Our target is an Lrp/AsnC family transcriptional regulator from Microbacteriaceae. The site on it combines a helical patch with a neighbouring stretch of strand and loop, and the binder is a 66-residue minibinder that lays two helices against it.

The target sequence is: MAALVGAVERPHEPITLDETDMALLRALAGDSRLSQRALAREVNMSAPAVAERLARLERLGVIKHYGIEVDWDRLGFDVVVYMPITLEAGGDLEPTIAAFRQIPELEELTVITGQYDLLARFRLSNHGHLRELLLDRLWQIPNVLRIETMLSLGNLIPTTYTARILGATPGLAEPAAE

The starting binder is: GLTPAERKALKESLVDELMATLKKDTGQTYEDLRTSGDQRAVIAKFQAQMRQWNEEMQAVYDRFRN

Backbone model:
Amino acid sequence: MAALVGAVERPHEPITLDETDMALLRALAGDSRLSQRALAREVNMSAPAVAERLARLERLGVIKHYGIEVDWDRLGFDVVVYMPITLEAGGDLEPTIAAFRQIPELEELTVITGQYDLLARFRLSNHGHLRELLLDRLWQIPNVLRIETMLSLGNLIPTTYTARILGATPGLAEPAAE
Amino acid sequence: GLTPAERKALKESLVDELMATLKKDTGQTYEDLRTSGDQRAVIAKFQAQMRQWNEEMQAVYDRFRN
């Protein structure tokens, strides 16, 4: 237990944002390609003032990075597998985590509660890819007692988490709460 | 008994049988989901198949663990 807790990153102190910061985040969640001039018009500020605010949000870690969302299904990576994992008691967790980190198909590895210790999520191109993972990679991971394979049959509520939490859903569903 | 090469070949054969079963059951499940009026029953059947599949895969894992 203590070794698992030591592997988990500690939360940061909460950061308080003003209304302008929230407006910028909502605009970017809707369209992150907006120019600083377009953002400035949306929040009624000068472009240099917007740039300064965004730089601050990045320094604070509120904005982690700018990236893209890839539709992996269109690229033929449409097999999603969840693997709950049971670990051996008292084993050194670091070699286990290091081994998982070397698997390129791993999208996420999370410490969970309940009857399992870890939950891994993999994105794969087909069942042959799953065979390779099971046969060549997972069986050599140290300190693993049990691995279960759970195929995703579909994603019923695709995430729009950032937009939903910020209250800025693209289109008509924008929350107006101040 | 088995040499390391024979042990590896047996493990691969057992995994291949399990993968063939998984491929068949997954394909049938997607077909049934497209045509069934009772998708929850189709999913429940597949969940039972996956429980059995996972037990058999774990047995292979335990047998060939180092």

Every structure and every change in binding discussed here is a computer prediction, not a laboratory measurement. The target's helical patch includes His127, Leu130, Arg131, Leu134, Leu135 and Trp139, and the strand with its flanking loops runs from Val144 to Leu153. Any residue we name with a number up to 66 is the binder's, and higher numbers are the target's. Each step makes substitutions in the parent, meaning the best design so far, and is judged against it.

Suppose we can afford only variants that improve binding. Does Q58Y/R65F qualify? In the second helix, Gln58 hydrogen-bonds to the backbone of target Leu145 and Ile147 and rests on Arg146, while Arg65 bonds to the backbone of Val144.

It doesn't; predicted binding goes down. Tyr58 still lies against Arg146 and Phe65 grazes Trp139, but the backbone bonds are gone. The rings probably fail to make up for them, though we cannot divide the blame.

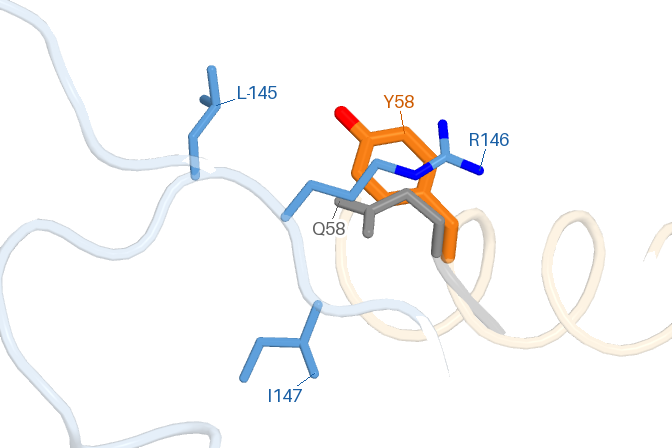
Q58Y beside target Leu145, Arg146 and Ile147, with the old side chain in gray, the new one in orange and the target's residues in blue. Each close-up shows one of several predicted models, with close polar atoms joined by dashes; some don't hold up in repeat predictions, and the text doesn't count them.

How would you rate V60E, which puts a charge where the second helix's Val60 sits against target Trp139?

Very harmful, most likely. The binder no longer has a reliable predicted position, so we have no new contacts to read. A reasonable inference is that a carboxylate pays too much to shed its water beside the indole ring.

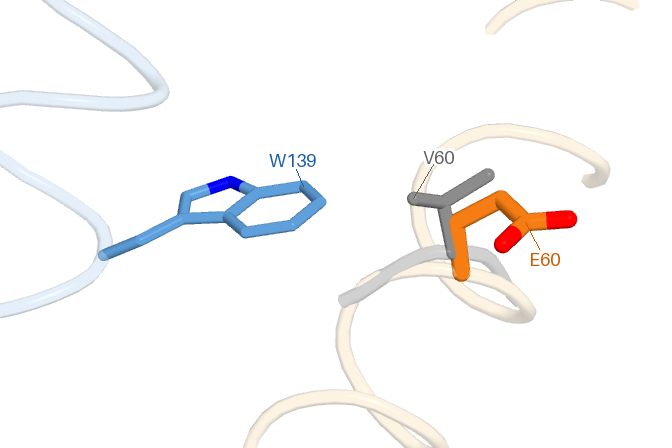
V60E with target Trp139.

Is E12H/V15I/K23A expected to keep, gain or lose binding? All are in the first helix, where Glu12 and Val15 contact target Leu135 and Lys23 just reaches His127.

It is likely to gain, and it becomes the parent. Ile15 touches Trp139 as well as Leu135, while His12 brushes Arg131 and Ala23 brushes His127. Added nonpolar contact might help, but so might the change at 12 or 23, and this step cannot separate them.

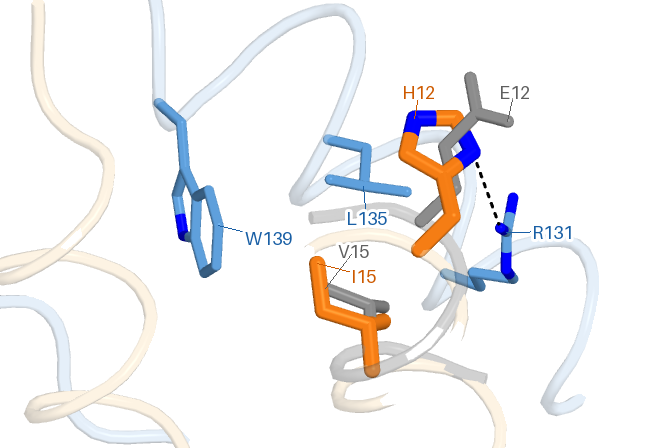
V15I and E12H with target Arg131, Leu135 and Trp139.

Thr26, in the first helix, leans on target His127, and Met57, in the second, on Trp139. Does T26L/M57L give the target a stronger partner?

No, a weaker one is predicted. Leu26 meets both His127 and Leu151, but Leu57 lies on Leu134 instead of Trp139. Elsewhere Trp53 and Phe64 gain contacts while Ile15, Leu22 and Phe46 lose some, which suggests that the leucines fit only by disturbing the surrounding packing.

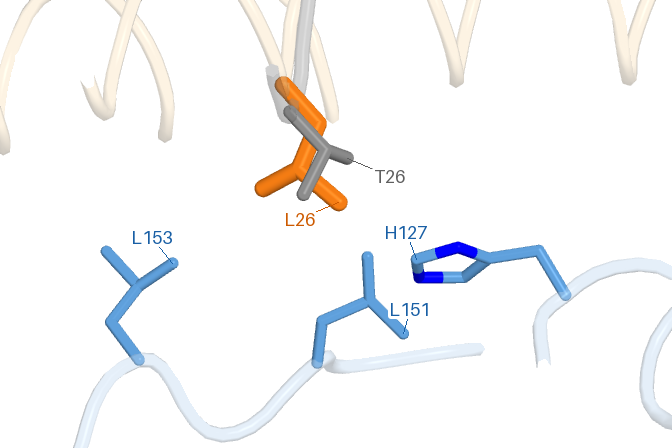
T26L with target His127, Leu151 and Leu153.

Will the target be bound less tightly after Y30L? The first helix's Tyr30 covers target Leu153 and hydrogen-bonds to the backbone of Ser152.

No, about as tightly in the prediction, and the parent stays. Leu30 loses the bond and only skims Leu153, so the tyrosine's contacts apparently contribute little.

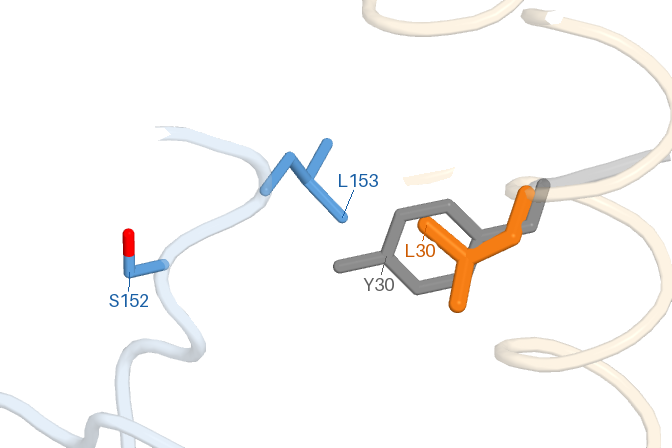
Y30L with target Ser152 and Leu153.

Does N54Q/M57V/Q58E improve complementarity? Asn54 lies on target Glu148 and Thr149 and bonds to the latter's backbone. Farther along the second helix, Met57 contacts Trp139 and Gln58 holds the backbone of Leu145 and Ile147.

No, modelled binding worsens sharply. Gln54 bonds to the backbone of both Ile147 and Thr149, Val57 finds no lasting contact, and Glu58 trades its backbone bonds for a salt bridge with Arg146. Unlike glutamine, a charged glutamate cannot donate a hydrogen bond, which may matter here, as may the packing lost at 57.

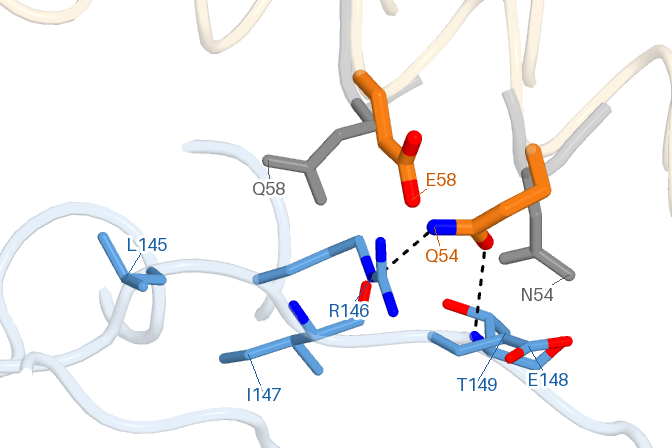
N54Q and Q58E along the target strand from Leu145 to Thr149.

On our tight budget, does D16Y/W53Y/R65Y earn a place? In the parent, the first helix's Asp16 forms a salt bridge with target Arg131, the second helix's Trp53 presses on Thr149, and Arg65 only grazes Val144 and Leu145.

It doesn't; predicted binding falls steeply, and no dependable arrangement of the complex emerges. Losing the charge pair and shrinking the ring at 53 are plausible causes, but neither is tested alone.

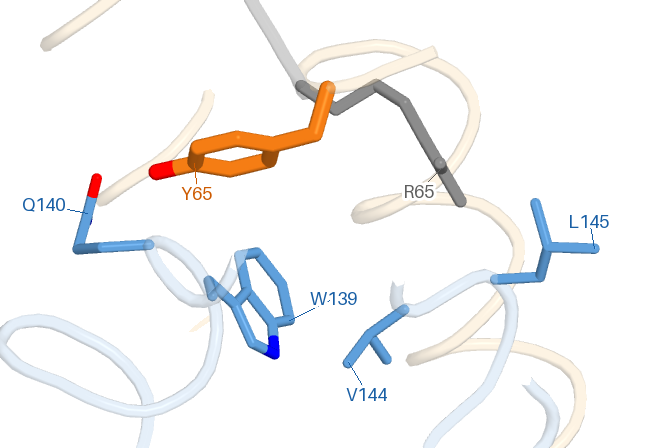
R65Y with target Trp139, Gln140, Val144 and Leu145.

What rating would you give A23I/I43Q? Ala23 hardly reaches target His127, and Ile43, in the second helix, sits against Leu153.

Harmful, most likely. Ile23 does settle onto His127, but Leu22 and Thr26 come off that residue, Met57 leaves Trp139, and Gln43 holds nothing steadily. Perhaps the branched isoleucine displaces its neighbours, or polar glutamine makes a poor cover for Leu153.

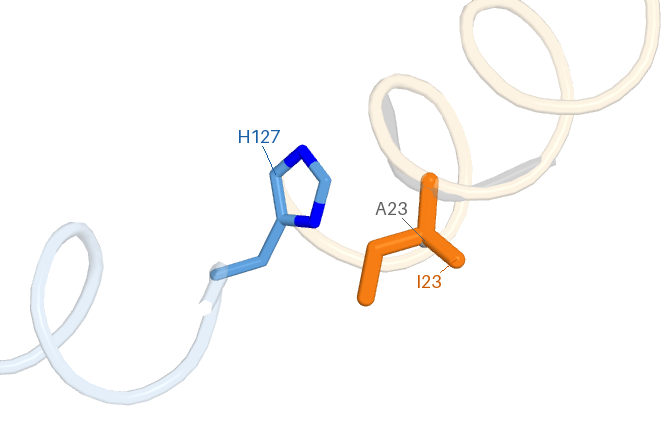
A23I with target His127.

Should we expect L22F/R65V to keep, gain or lose binding? The first helix's Leu22 contacts target His127 and Leu151, while Arg65 lies loosely by Val144 and Leu145.

It is likely to keep it, so the parent stands. Phe22 adds Leu130 to the leucine's partners, and Val65 meets Trp139. There seems to be room for a ring at 22, yet the extra contacts bring no net computed gain.

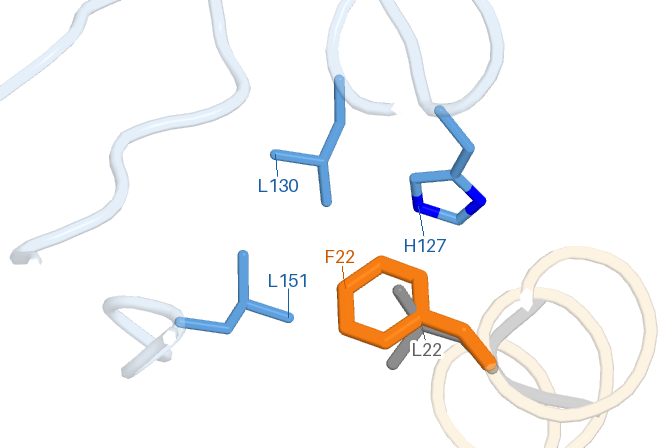
L22F with target His127, Leu130 and Leu151.

Would H12S/D16E make a stronger partner than the parent? His12 lightly touches target Arg131, with which Asp16 makes its salt bridge.

No, it is modelled as a weaker one. Glu16 keeps the bridge and Ser12 grazes Leu135, so the contacts offer no clear explanation. The longer acid may pair less comfortably, or the histidine may be missed.

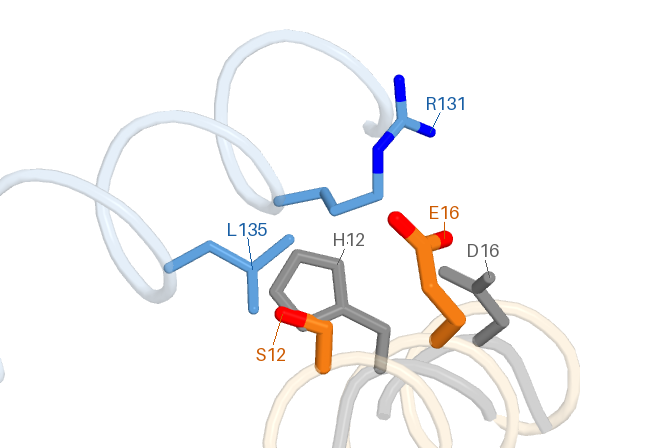
D16E and H12S with target Arg131 and Leu135.

Will the hold on the target loosen after M50R/E55T/Q58S? Along the second helix, Met50 skims target Thr149 and Leu151, Glu55 has no regular partner, and Gln58 bonds to the strand's backbone.

Yes, it is predicted to loosen greatly, and the binder cannot be placed with confidence. Serine is probably too short to make the glutamine's bonds, and arginine brings charge toward a largely nonpolar surface. Either could be responsible.

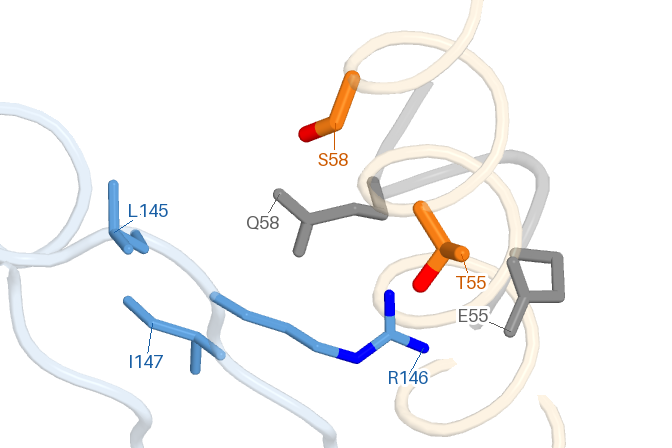
Q58S and E55T, laid onto the parent's pose, with target Leu145, Arg146 and Ile147.

Does Q58A alone improve the fit? It removes the side chain that lies along target Arg146 and bonds to the backbone on either side.

No, computed binding becomes far worse. Ala58 scarcely reaches Arg146, and the disturbance spreads, with Ile15 and Met57 leaving Trp139 and Leu22 leaving His127. With a single substitution we can assign the loss to this position, where the amide probably holds the helix in register with the strand.

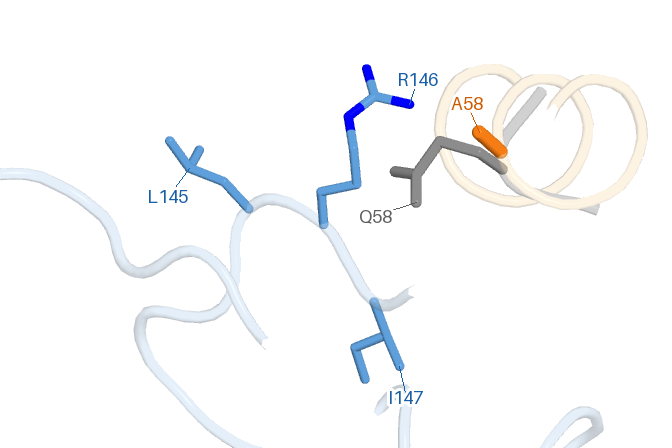
Q58A with target Leu145, Arg146 and Ile147.

If we pay only for improvements, does M50R qualify by itself? Recall that Met50 makes just glancing contact with target Thr149 and Leu151.

It doesn't; predicted binding drops a long way, leaving no trustworthy pose. A lightly touching residue can still face into the interface, where a bulky, charged replacement would probably lack both room and water.

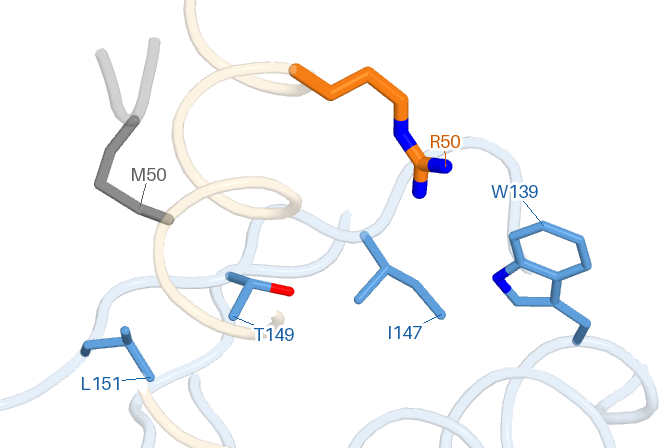
M50R, laid onto the parent's pose, with target Trp139, Ile147, Thr149 and Leu151.

How should we rate Y30K/W53F, given that Tyr30 engages target Ser152 and Leu153 and Trp53 rests on Thr149?

Most likely harmful. Lys30 makes no stable contact, while Phe53 touches Leu134 and Thr149. Some contacts form elsewhere, but Ile15 and Met57 lose Trp139, and Gln58 loses its bond to Ile147. Since leucine is tolerated at 30, we might suspect the smaller ring at 53, although the lysine's charge could also be at fault.

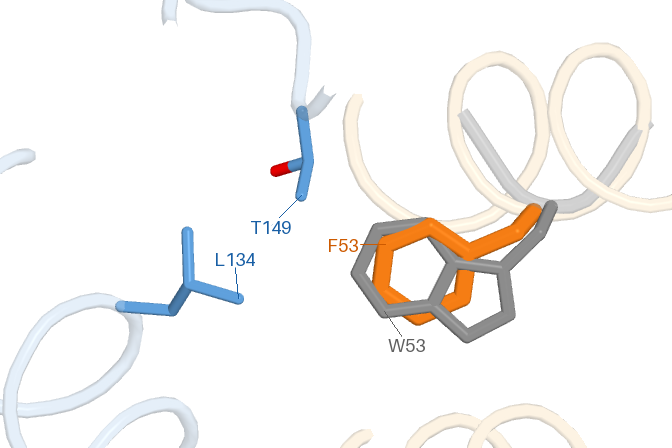
W53F with target Leu134 and Thr149.

Do you expect A23K/T26H to keep, gain or lose binding? Both positions face target His127, with Ala23 only just in reach and Thr26 resting against it.

It is likely to gain, and we carry it forward as the parent. Lys23, the starting residue restored, now lies along His127. His26 contacts His127, hydrogen-bonds to it and reaches Leu151, while Thr29 settles on Leu153 and Met50 on Leu151. A ring that can both pack and bond may suit this partly polar spot, though the credit belongs to the pair.

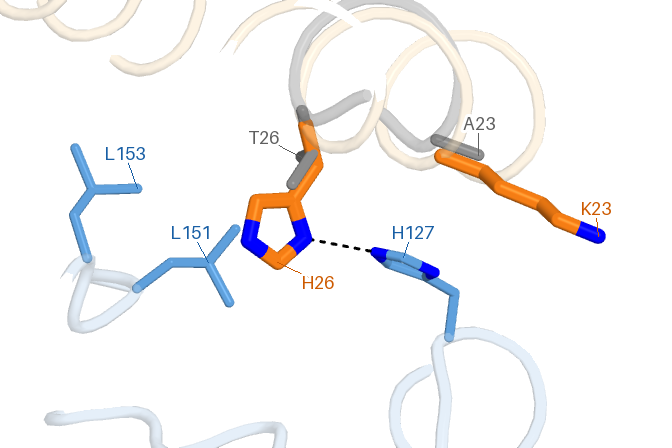
T26H and A23K with target His127, Leu151 and Leu153.

Does I15V offer the target a stronger partner? Ile15 spans target Leu135 and Trp139, and the substitution returns it to the starting valine, one carbon smaller.

Yes, a stronger one is predicted, and it becomes the parent. Val15 keeps both contacts, and Lys11 now reaches Trp139 too, so the smaller side chain may let the helix sit closer. This also suggests that the gain from E12H/V15I/K23A owes little to its isoleucine.

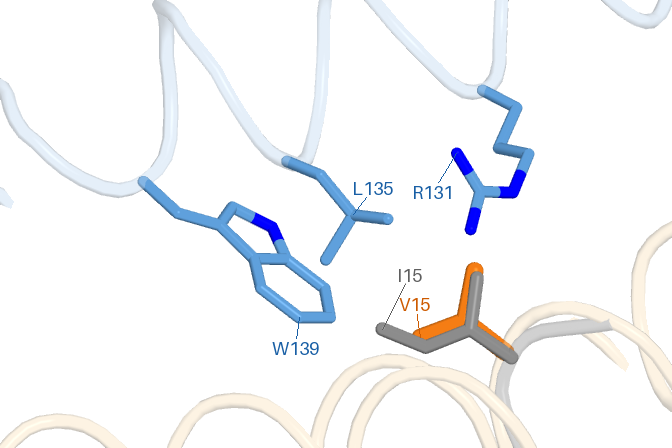
I15V with target Arg131, Leu135 and Trp139.

Will the target be held less tightly after R65K? In this parent, Arg65 again hydrogen-bonds to the backbone of target Val144.

No, about equally tightly by the prediction, and we keep the arginine. Lys65 retains the charge but only brushes Val144 and Leu145, so the bond appears dispensable.

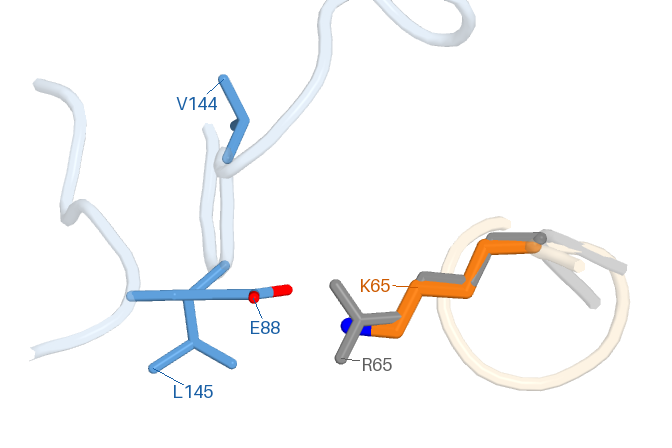
R65K with target Glu88, Val144 and Leu145.

The best design overall is therefore the parent produced by I15V: GLTPAERKALKHSLVDELMATLKKDHGQTYEDLRTSGDQRAVIAKFQAQMRQWNEEMQAVYDRFRN

With positions 15 and 23 restored, it differs from the start only by E12H/T26H, yet its predicted binding is far better and its interface is modelled with confidence. In that complex, His12 hydrogen-bonds to target Arg131 and lies on Leu135, while His26 engages His127 and Leu151.

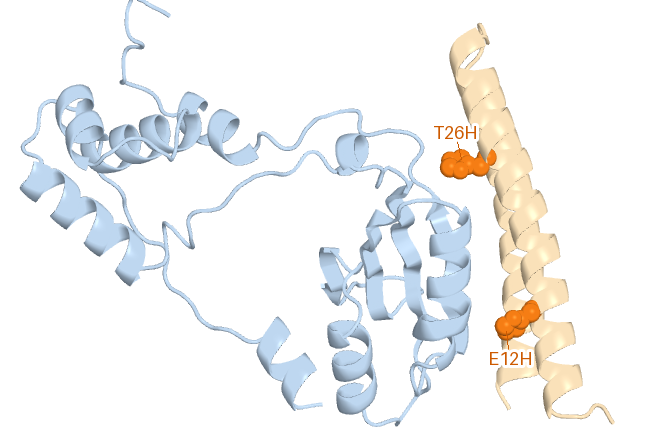
The final complex, with the target in pale blue, the binder in pale orange and the side chains changed by E12H/T26H as orange spheres.

What, then, does this target want from a binder? Along its strand, the predictions favor neutral amides that bond to the backbone. Gln58 has the clearest support, and Asn54 makes a similar contact, though it is never varied alone. Around these they favor nonpolar cover, with Val15, Met57, Val60 and Tyr61 on target Trp139, Trp53 on Thr149, and Leu22, Ile43, Phe46 and Met50 over the surface formed by Leu151 and Leu153. At the helical patch they favor valine over isoleucine at 15 and, on the evidence of combined substitutions, Asp16 and His12 facing Arg131, with His26 and Lys23 facing His127.

The predictions leave some freedom, accepting phenylalanine at 22, leucine at 30, and lysine or valine at 65. What they most clearly disfavor is removing the amide at 58 or putting charge into the nonpolar face, as arginine does at 50 and glutamate at 60.